How do you grip a row of helices? The site considered here, on U-box domain-containing protein 3 from flowering plants, is a mostly helical surface where leucines and valines sit among glutamates, glutamines and other polar residues. Helices use up most of their backbone hydrogen bonds internally, so a partner has to find a fit with whatever remains exposed.

The target sequence: MVDKAVALLANLSTIAEGRLAIAREGGIPLLVEIVESGSRRGKENAASILLQLCLHNSKYCTLVLQEGAVPPLVALSQSGTPRAKEKV

The starting binder, a 125-residue nanobody: EVQLLESGGGLVQPGGSLRLSCAASGRSISDFNMGWFRQAPGKGREFVATISMDVGPPYYGDSVKGRFTISRDNSKNTAYLQMNSLRAEDTAVYYCAAFDLVSLLRSLSGDSLYWGQGTQVTVSS

The predicted pose of the binder on its target:
Amino acid sequence: MVDKAVALLANLSTIAEGRLAIAREGGIPLLVEIVESGSRRGKENAASILLQLCLHNSKYCTLVLQEGAVPPLVALSQSGTPRAKEKV
Amino acid sequence: EVQLLESGGGLVQPGGSLRLSCAASGRSISDFNMGWFRQAPGKGREFVATISMDVGPPYYGDSVKGRFTISRDNSKNTAYLQMNSLRAEDTAVYYCAAFDLVSLLRSLSGDSLYWGQGTQVTVSS
């Protein structure tokens, strides 16, 4: 169910009208929620869609930040503590 | 390529205030979104606040909303965190971060952020 919705949003994100529709219809808050609480694949796919938005319009980057994307993205990217990273 | 140095931490009583600074060198912070994170002993790094490189309102973590204010001064190449109404649970090492959202979304890696070394904030009576 969520995977099919994310796939639809991914297809929409490839065209300008689709990106606008995502931004206008509450897609950015939804994608941020999926990054926060979705499955591992769902989180990665939602982040990819957010990336497409940001690449094509910097105003969408600002909206993504305003919807609180940074905390879940940093949590997703933290595969270890700073101590663990230093050992590598 | 950008180096970040936090300052302004210290010991403060509950209800007190502190202002943290994050001085950048090497590159202009005008190229970056800036953020503050904190880490208490034995815990993961917790998000505190971000402020966009573009015009727009900052975003705050739920635990600090209404008490902390993030700001930036690109002419001084510095970001700030004003912390009011401090509580014992705010005790942590506070880290400044600089990042490009596109790079973060593309990599999904903490290596896409530039981190400072941290400044200790201790809230104790």

Nothing here rests on a binding measurement; every structure and outcome is predicted. Numbering runs sequentially along each chain, with no antibody scheme. Each variant carries substitutions in the binder's loops (CDR1, CDR2 and CDR3) and is compared with the template, the best design so far.

Problem: Does Asn33Leu, in CDR1, make the nanobody bind better?

Solution: No, predicted binding is far worse. Leucine rests against the target's Leu65, as asparagine does, but contacts change elsewhere. The binder's Tyr59 gains hydrogen bonds to the target backbone at Gln66 and Gly68, while binder residues Phe47, Pro57 and Tyr59 lose their packing against target Val70, Gln66 and Pro71, respectively. The new bonds apparently cannot repay that loss.

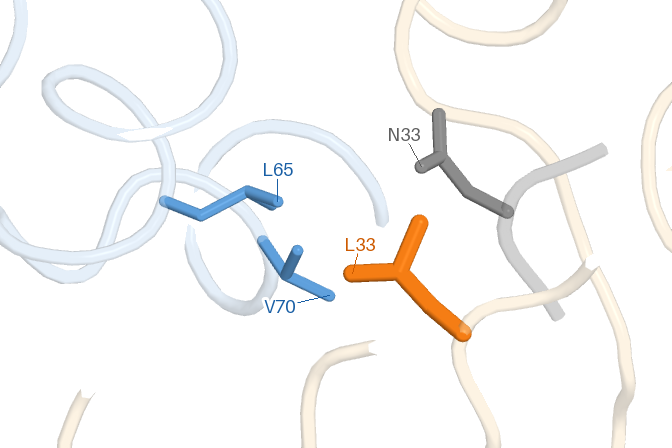
Asn33Leu, with the old side chain in gray, the new one in orange, and target residues Leu65 and Val70 in blue. The close-ups each come from a single predicted structure, whose polar contacts are dashed; the text follows the consensus of the predictions, so the two can differ.

Problem: Consider Met53Lys, in CDR2. Does binding drop?

Solution: No, it is predicted to climb, and this variant becomes the template. Neither methionine nor lysine keeps a consistent contact with the target, so the contacts do not explain the gain.

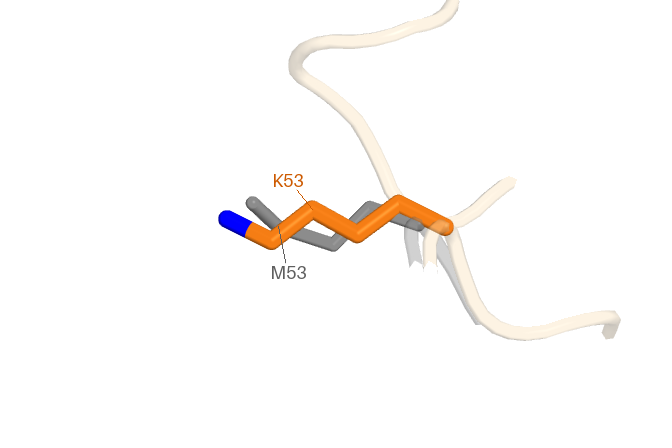
Met53Lys, with no target residue near enough to draw.

Problem: Would you expect Ser52Tyr in CDR2, with Ser109Arg in CDR3, to help the binder engage?

Solution: No, the pair is expected to hinder it severely. Both serines only graze the target. Tyrosine leans on target Leu65 and hydrogen-bonds to its backbone, while arginine merely brushes target Ser77. The whole binder shifts: its Gly110 gains a backbone hydrogen bond with Ser77, but its Asn33 and Phe99 leave Leu65, and its Pro57 leaves target Gln66. The added bulk may be displacing useful contacts.

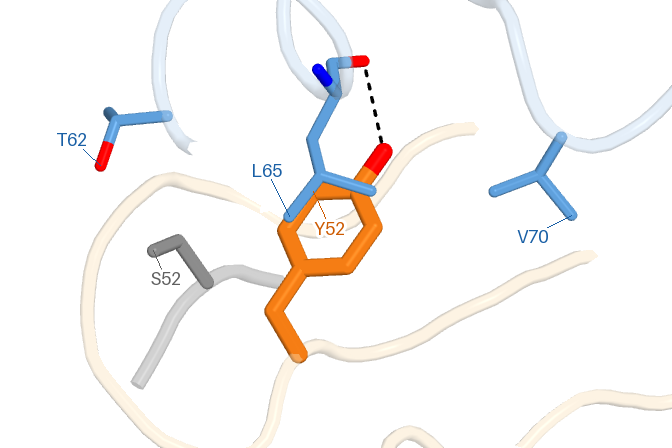
Ser52Tyr beside target residues Thr62, Leu65 and Val70.

Problem: Is the interaction likely to be reinforced by Val102Leu and Leu105Phe, both in CDR3?

Solution: No, the modelled interaction is badly undermined. In the template, Val102 touches target Leu51 and Leu55, and Leu105 nestles among target Ala47, Leu50, Leu51, Cys54 and Leu73. With both side chains enlarged, the binder cannot be placed reliably. Crowding is a plausible cause, though either substitution could be responsible.

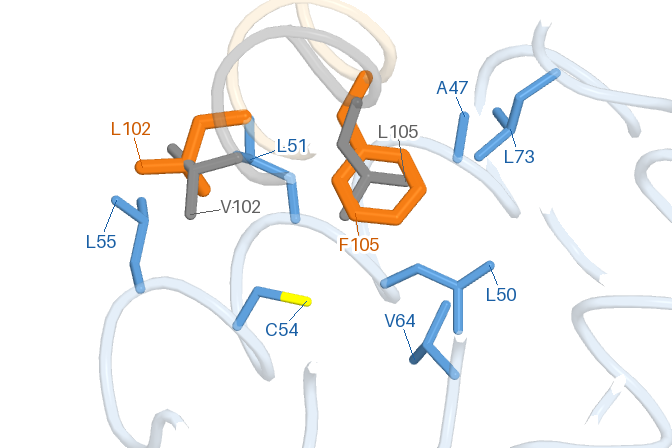
Val102Leu and Leu105Phe among target residues including Leu51, Cys54, Leu55 and Leu73.

Problem: Is a variant with Pro57Val in CDR2 and Leu101Ala in CDR3 a poorer binder than the template?

Solution: Yes, it is predicted to be much poorer, and its position on the target is uncertain. The template's Pro57 lies against target Gln66, while its Leu101 reaches target Cys54, Cys61, Val64 and Leu65. Alanine is probably too short to cover that nonpolar patch, although losing the rigid proline may also matter.

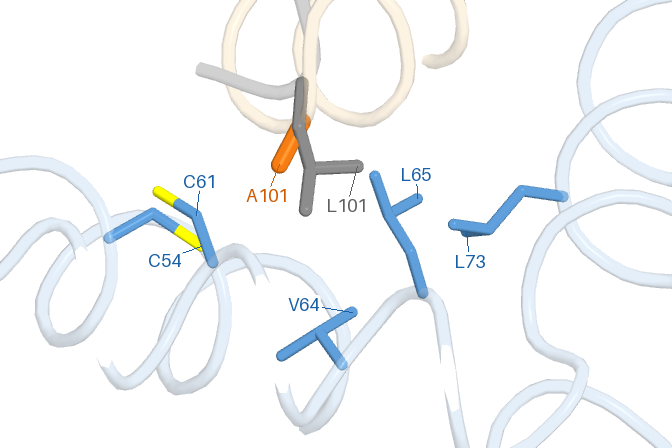
Leu101Ala facing target residues Cys54, Cys61, Val64, Leu65 and Leu73.

Problem: Does combining Ser52Gly, Leu104Gly and Leu105Ser improve binding?

Solution: No, computed binding is far worse, and no dependable arrangement emerges. The binder's Ser52 has little contact to lose, but its Leu104 covers target Leu73, and its Leu105 fills the neighboring hydrophobic hollow. Removing both leucines likely strips away much of CDR3's grip, and the glycines may loosen the loops too.

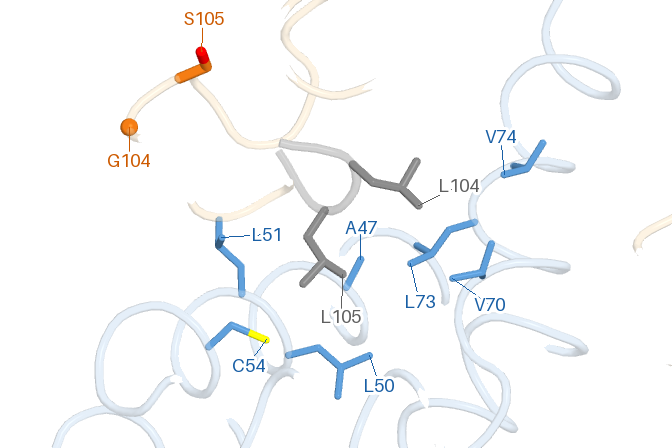
Leu104Gly and Leu105Ser, laid onto the template's pose, near target Leu50, Leu51, Leu73 and Val74.

Problem: Judge Tyr59Leu, in CDR2. Does binding fall?

Solution: Yes, the prediction is a steep fall. The tyrosine lies over target Gly68, whereas the leucine variant finds no convincing placement. Glycine leaves the backbone exposed, and a flat ring probably sits on it better than a branched side chain can.

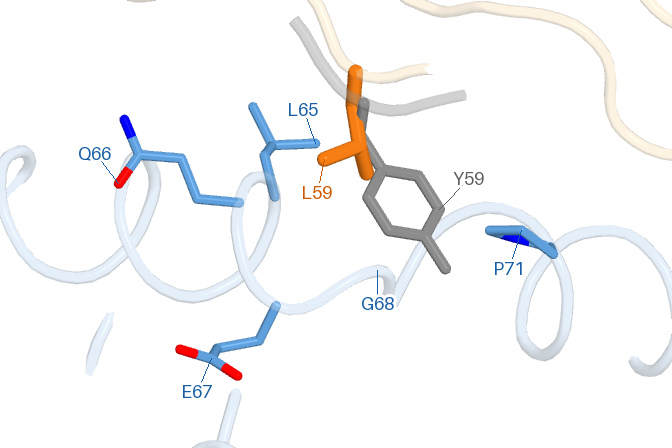
Tyr59Leu beside target residues Leu65, Gln66, Glu67, Gly68 and Pro71.

Problem: Would you expect Tyr59Leu to help when paired with Leu105Phe?

Solution: No, engagement is expected to suffer greatly. The pair alters both the contact over target Gly68 and the one in the hollow, leaving the binding geometry unresolved. Tyr59Leu is already very damaging alone, so this says little about the phenylalanine.

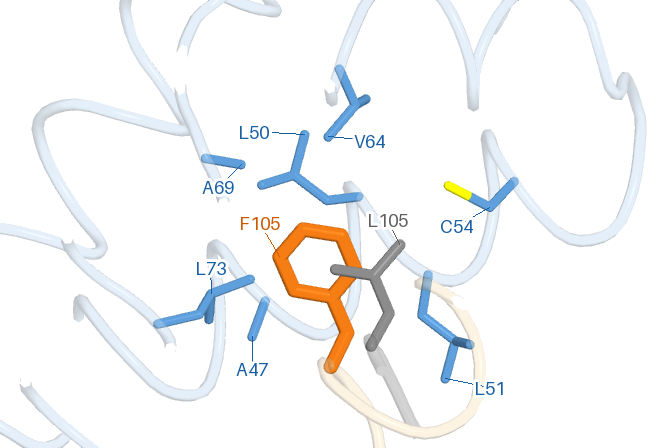
Leu105Phe among target residues including Ala47, Leu50, Leu51, Cys54 and Leu73.

Problem: Are Val55Gly in CDR2 and Gly110Ala in CDR3 likely to reinforce the interaction?

Solution: Yes, it is predicted to strengthen, and both substitutions enter the template. Binder position 55 only skims target Thr62, before and after. At 110, a glancing contact with target Val74 and Ser77 gives way to a hydrogen bond from the binder's backbone to Ser77. Alanine is less flexible than glycine and may steady the loop, though this variant cannot separate the two substitutions.

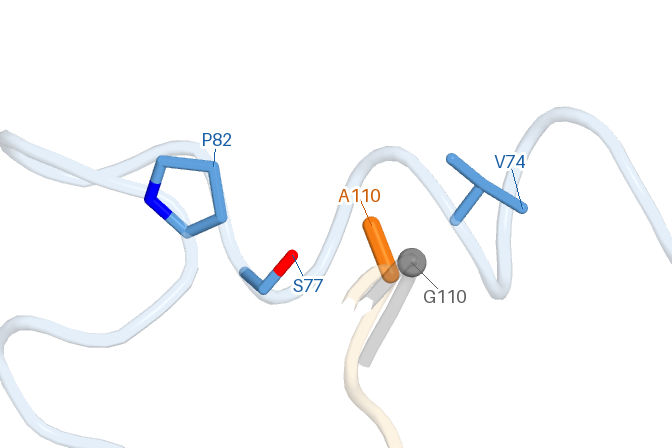
Gly110Ala near target residues Val74, Ser77 and Pro82.

Problem: Is the Asn33Asp variant a poorer binder than the template?

Solution: Yes, it is modelled as poorer. Aspartate has nearly the shape of asparagine and still meets target Leu65. The contacts show no cause, but a negative charge beside a nonpolar side chain may be costly to strip of water.

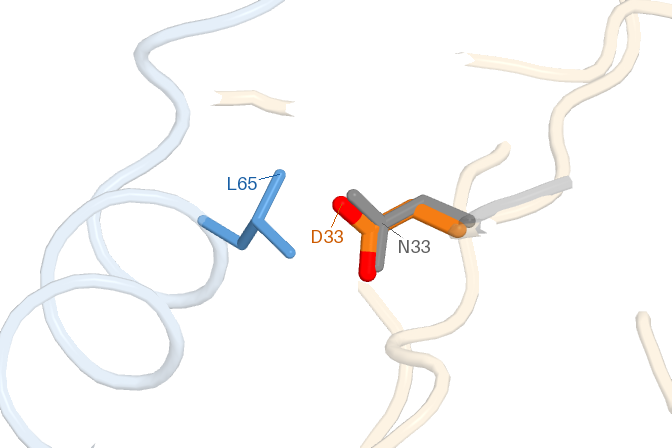
Asn33Asp next to target Leu65.

Problem: Do Pro57Ser and Pro58Ala in CDR2, plus Leu113Val in CDR3, make for better binding?

Solution: Yes, predicted binding goes up, and all three join the template. Ser57 hydrogen-bonds to target Gln66, where proline only rests against it, and position 58 now lightly touches target Leu65. Shortening residue 113 gives up its packing on target Val74 and leaves it skimming Ser77 and Gln78, while the binder's framework Trp115 takes up contact with Val74.

The binder's Ala110 now pairs backbone to backbone with Ser77. In exchange, its Asn33 and Phe99 let go of Leu65, and its Phe47 of target Val70. The new contacts seem to outweigh the losses, but no single substitution can claim the credit.

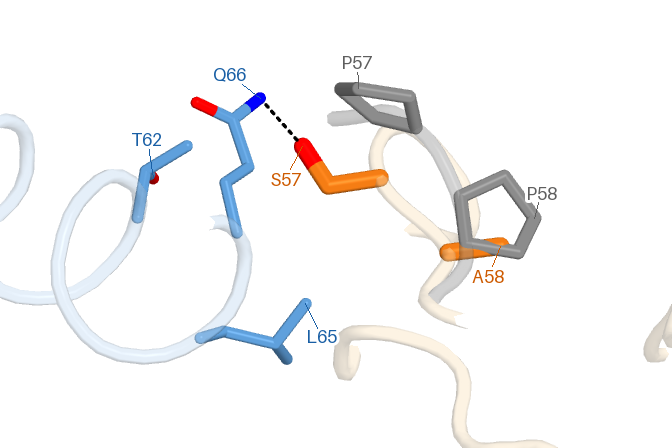
Pro57Ser and Pro58Ala, with the old binder laid onto the new pose, near target Thr62, Leu65 and Gln66.

Problem: Take Thr50Phe in CDR2 with Phe99Tyr in CDR3. Does binding drop?

Solution: Yes, computed binding drops sharply, with no trustworthy docking. Both original residues press on target Val70. There may be no room there for another ring, or no partner for tyrosine's hydroxyl.

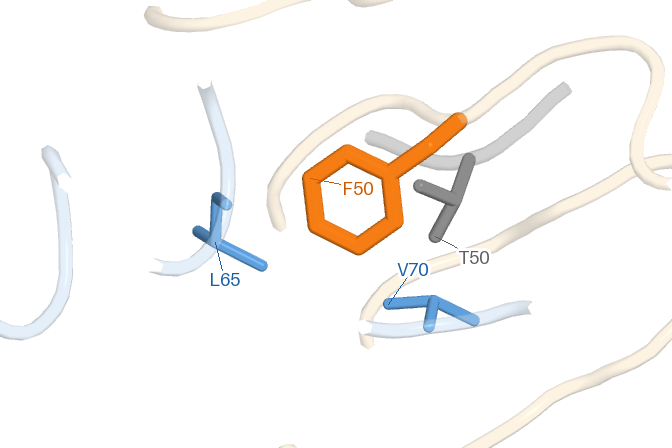
Thr50Phe beside target residues Leu65 and Val70.

Problem: Would you expect Ala110Gly, restoring the starting residue, to help?

Solution: No, it is predicted to hinder binding greatly. The backbone hydrogen bond with target Ser77 fades to a faint touch. This variant isolates position 110, and supports the idea that alanine's methyl group holds the binder's backbone in a bonding shape.

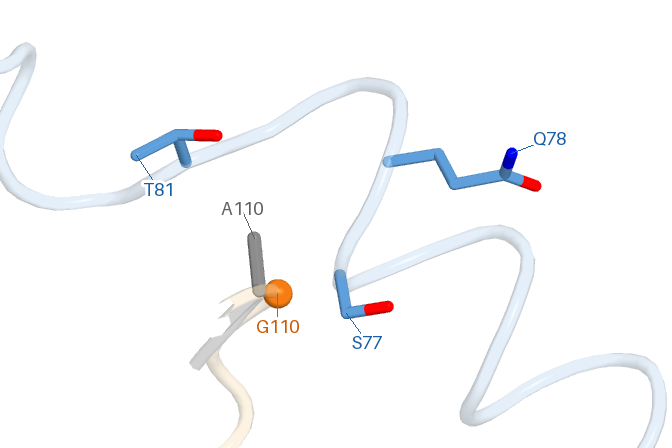
Ala110Gly near target residues Ser77, Gln78 and Thr81.

Problem: Is the interaction likely to gain from Arg106Phe and Leu108Val, in CDR3?

Solution: No, it is modelled as far weaker. Phenylalanine keeps arginine's contact with target Leu51. Leucine at 108 spans target Glu44, Ala47 and Leu76, but valine reaches only Leu76. The binder's Trp115 picks up target Gln78 without rescuing the variant. Shorter reach is a likely cost, though the lost charge could contribute.

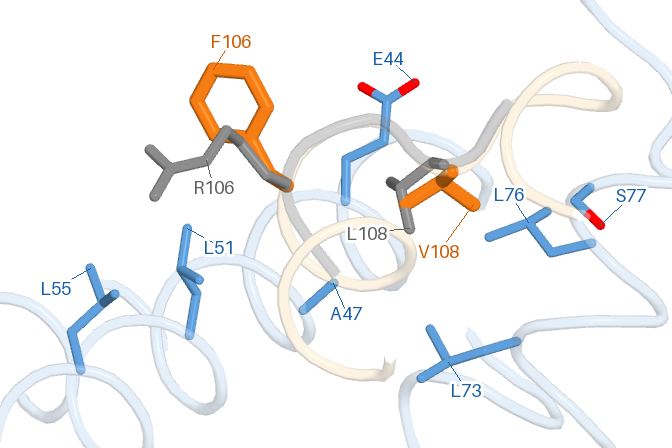
Arg106Phe and Leu108Val with target residues including Glu44, Ala47, Leu51 and Leu76.

Problem: Does Leu105Gln make a poorer binder than the template?

Solution: Yes, a far poorer one is predicted. Glutamine still meets target Leu50, Leu51 and Leu73, but loses Ala47 and Cys54. New contacts from binder Leu104 to target Val74, and from binder Trp115 to target Gln78, do not compensate. A polar amide probably gives up its water in this hollow and gets little back.

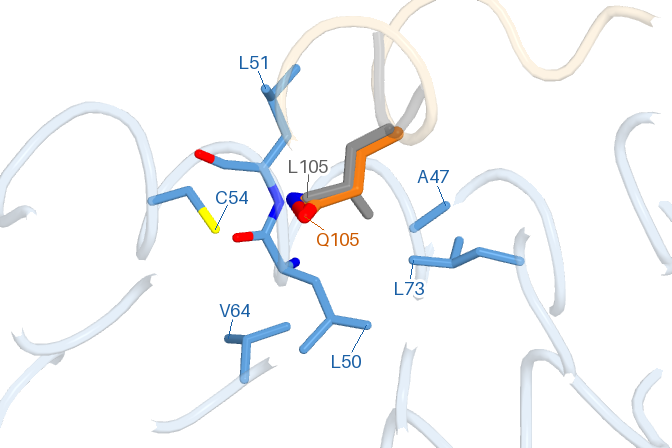
Leu105Gln among target residues Ala47, Leu50, Leu51, Cys54, Val64 and Leu73.

Problem: Does Leu101Arg improve binding?

Solution: No, expected binding is much worse, and the binder has no well-defined seat. The template's leucine sits against target Cys61 and Leu65, an uncharged patch that likely cannot accommodate a long, charged arginine.

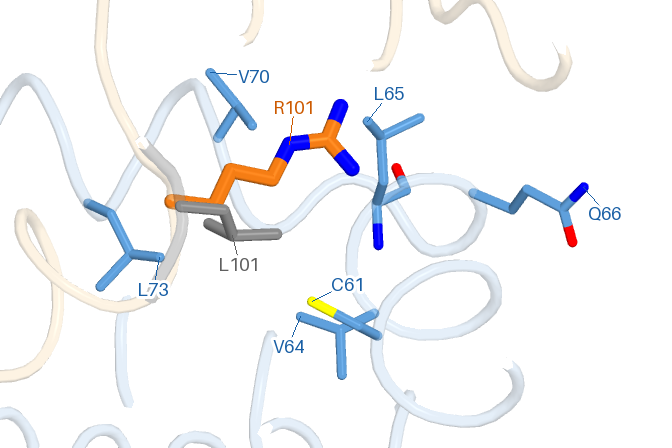
Leu101Arg, laid onto the template's pose, near target residues including Cys61, Val64 and Leu65.

Problem: Weigh up Leu104Met. Does binding decline?

Solution: Yes, it is predicted to decline. Methionine keeps the contact with target Leu73 and adds Val74, and the binder's Leu101 gains target Val64, so the contacts do not account for the result. Perhaps the more flexible methionine costs more to hold still.

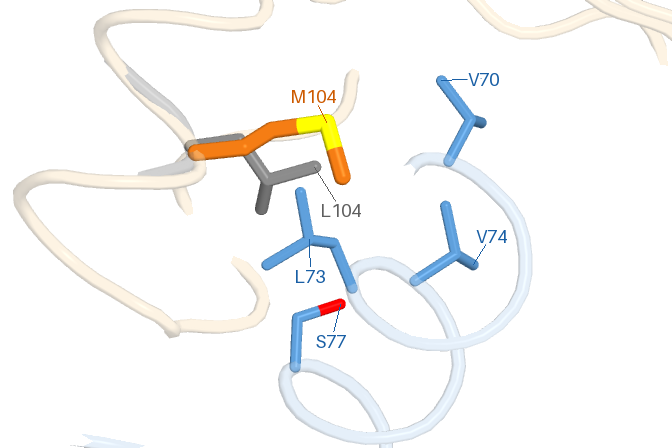
Leu104Met beside target residues Val70, Leu73, Val74 and Ser77.

Problem: Would you expect Phe32Tyr in CDR1, with Ser109Arg and Ala110Gly, to help engagement?

Solution: No, the trio is computed to hinder it. Position 32 has no lasting target contact either way. Gly110 again forfeits the bond with target Ser77, and residue 109, which grazes Ser77 as serine, now brings a positive charge near target Arg40. The binder's Leu108 gains contact with target Lys43. The setback is smaller than with Ala110Gly alone, for reasons the contacts leave unclear.

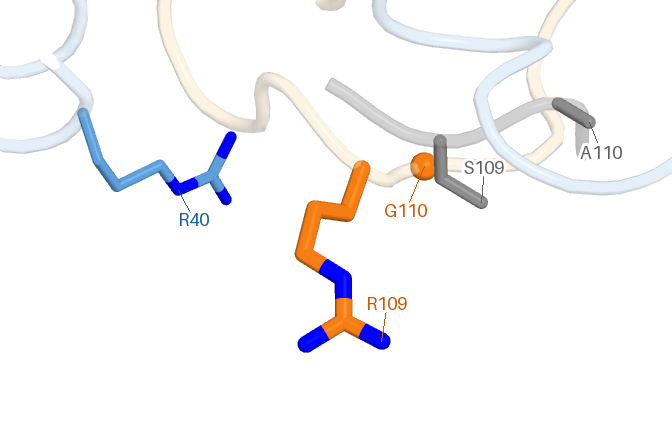
Ser109Arg and Ala110Gly, with the old binder laid onto the new pose, near target Arg40.

The best design overall carries Met53Lys, Val55Gly, Pro57Ser, Pro58Ala, Gly110Ala and Leu113Val. It is predicted to bind far better than the starting nanobody, with a confidently modelled interface.

Its sequence: EVQLLESGGGLVQPGGSLRLSCAASGRSISDFNMGWFRQAPGKGREFVATISKDGGSAYYGDSVKGRFTISRDNSKNTAYLQMNSLRAEDTAVYYCAAFDLVSLLRSLSADSVYWGQGTQVTVSS

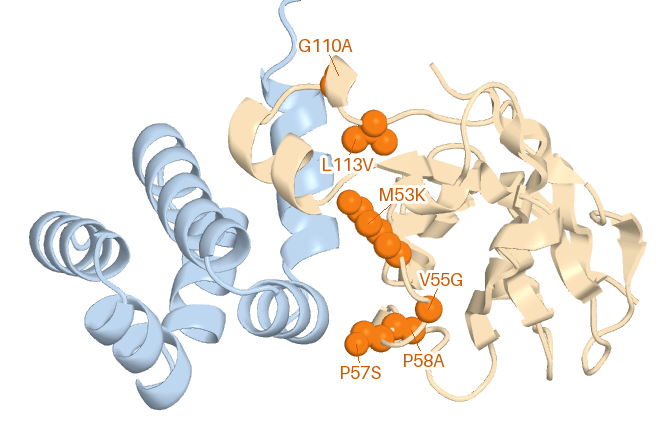
The final complex, with the target in pale blue, the binder in pale orange, and side chains that differ from the start as orange spheres.

For this target, the predictions favor a core of CDR3 leucines. The binder's Leu105 fills the hollow formed by target Ala47, Leu50, Leu51, Cys54 and Leu73. Around it, Leu101 covers target Cys61 and Leu65, Leu104 covers target Leu73, and Leu108 stretches across target Glu44, Ala47 and Leu76. A largely aromatic patch extends the grip: binder Tyr59 lies over target Gly68 and Pro71, with Phe47 also on Pro71, Thr50 and Phe99 on target Val70, and Phe37 and Trp115 on target Val74.

At the edges, the favored design uses small residues to make hydrogen bonds, with Ala110 pairing with the backbone of target Ser77 and Ser57, tested only in combination, meeting target Gln66. The predictions argue against polar or charged replacements at binder positions 101 and 105, methionine at 104, leucine at 59, glycine at 110, and leucine or aspartate at 33. Combined substitutions also suggest caution with large rings at 50, 52 and 105, and with a shorter side chain at 108.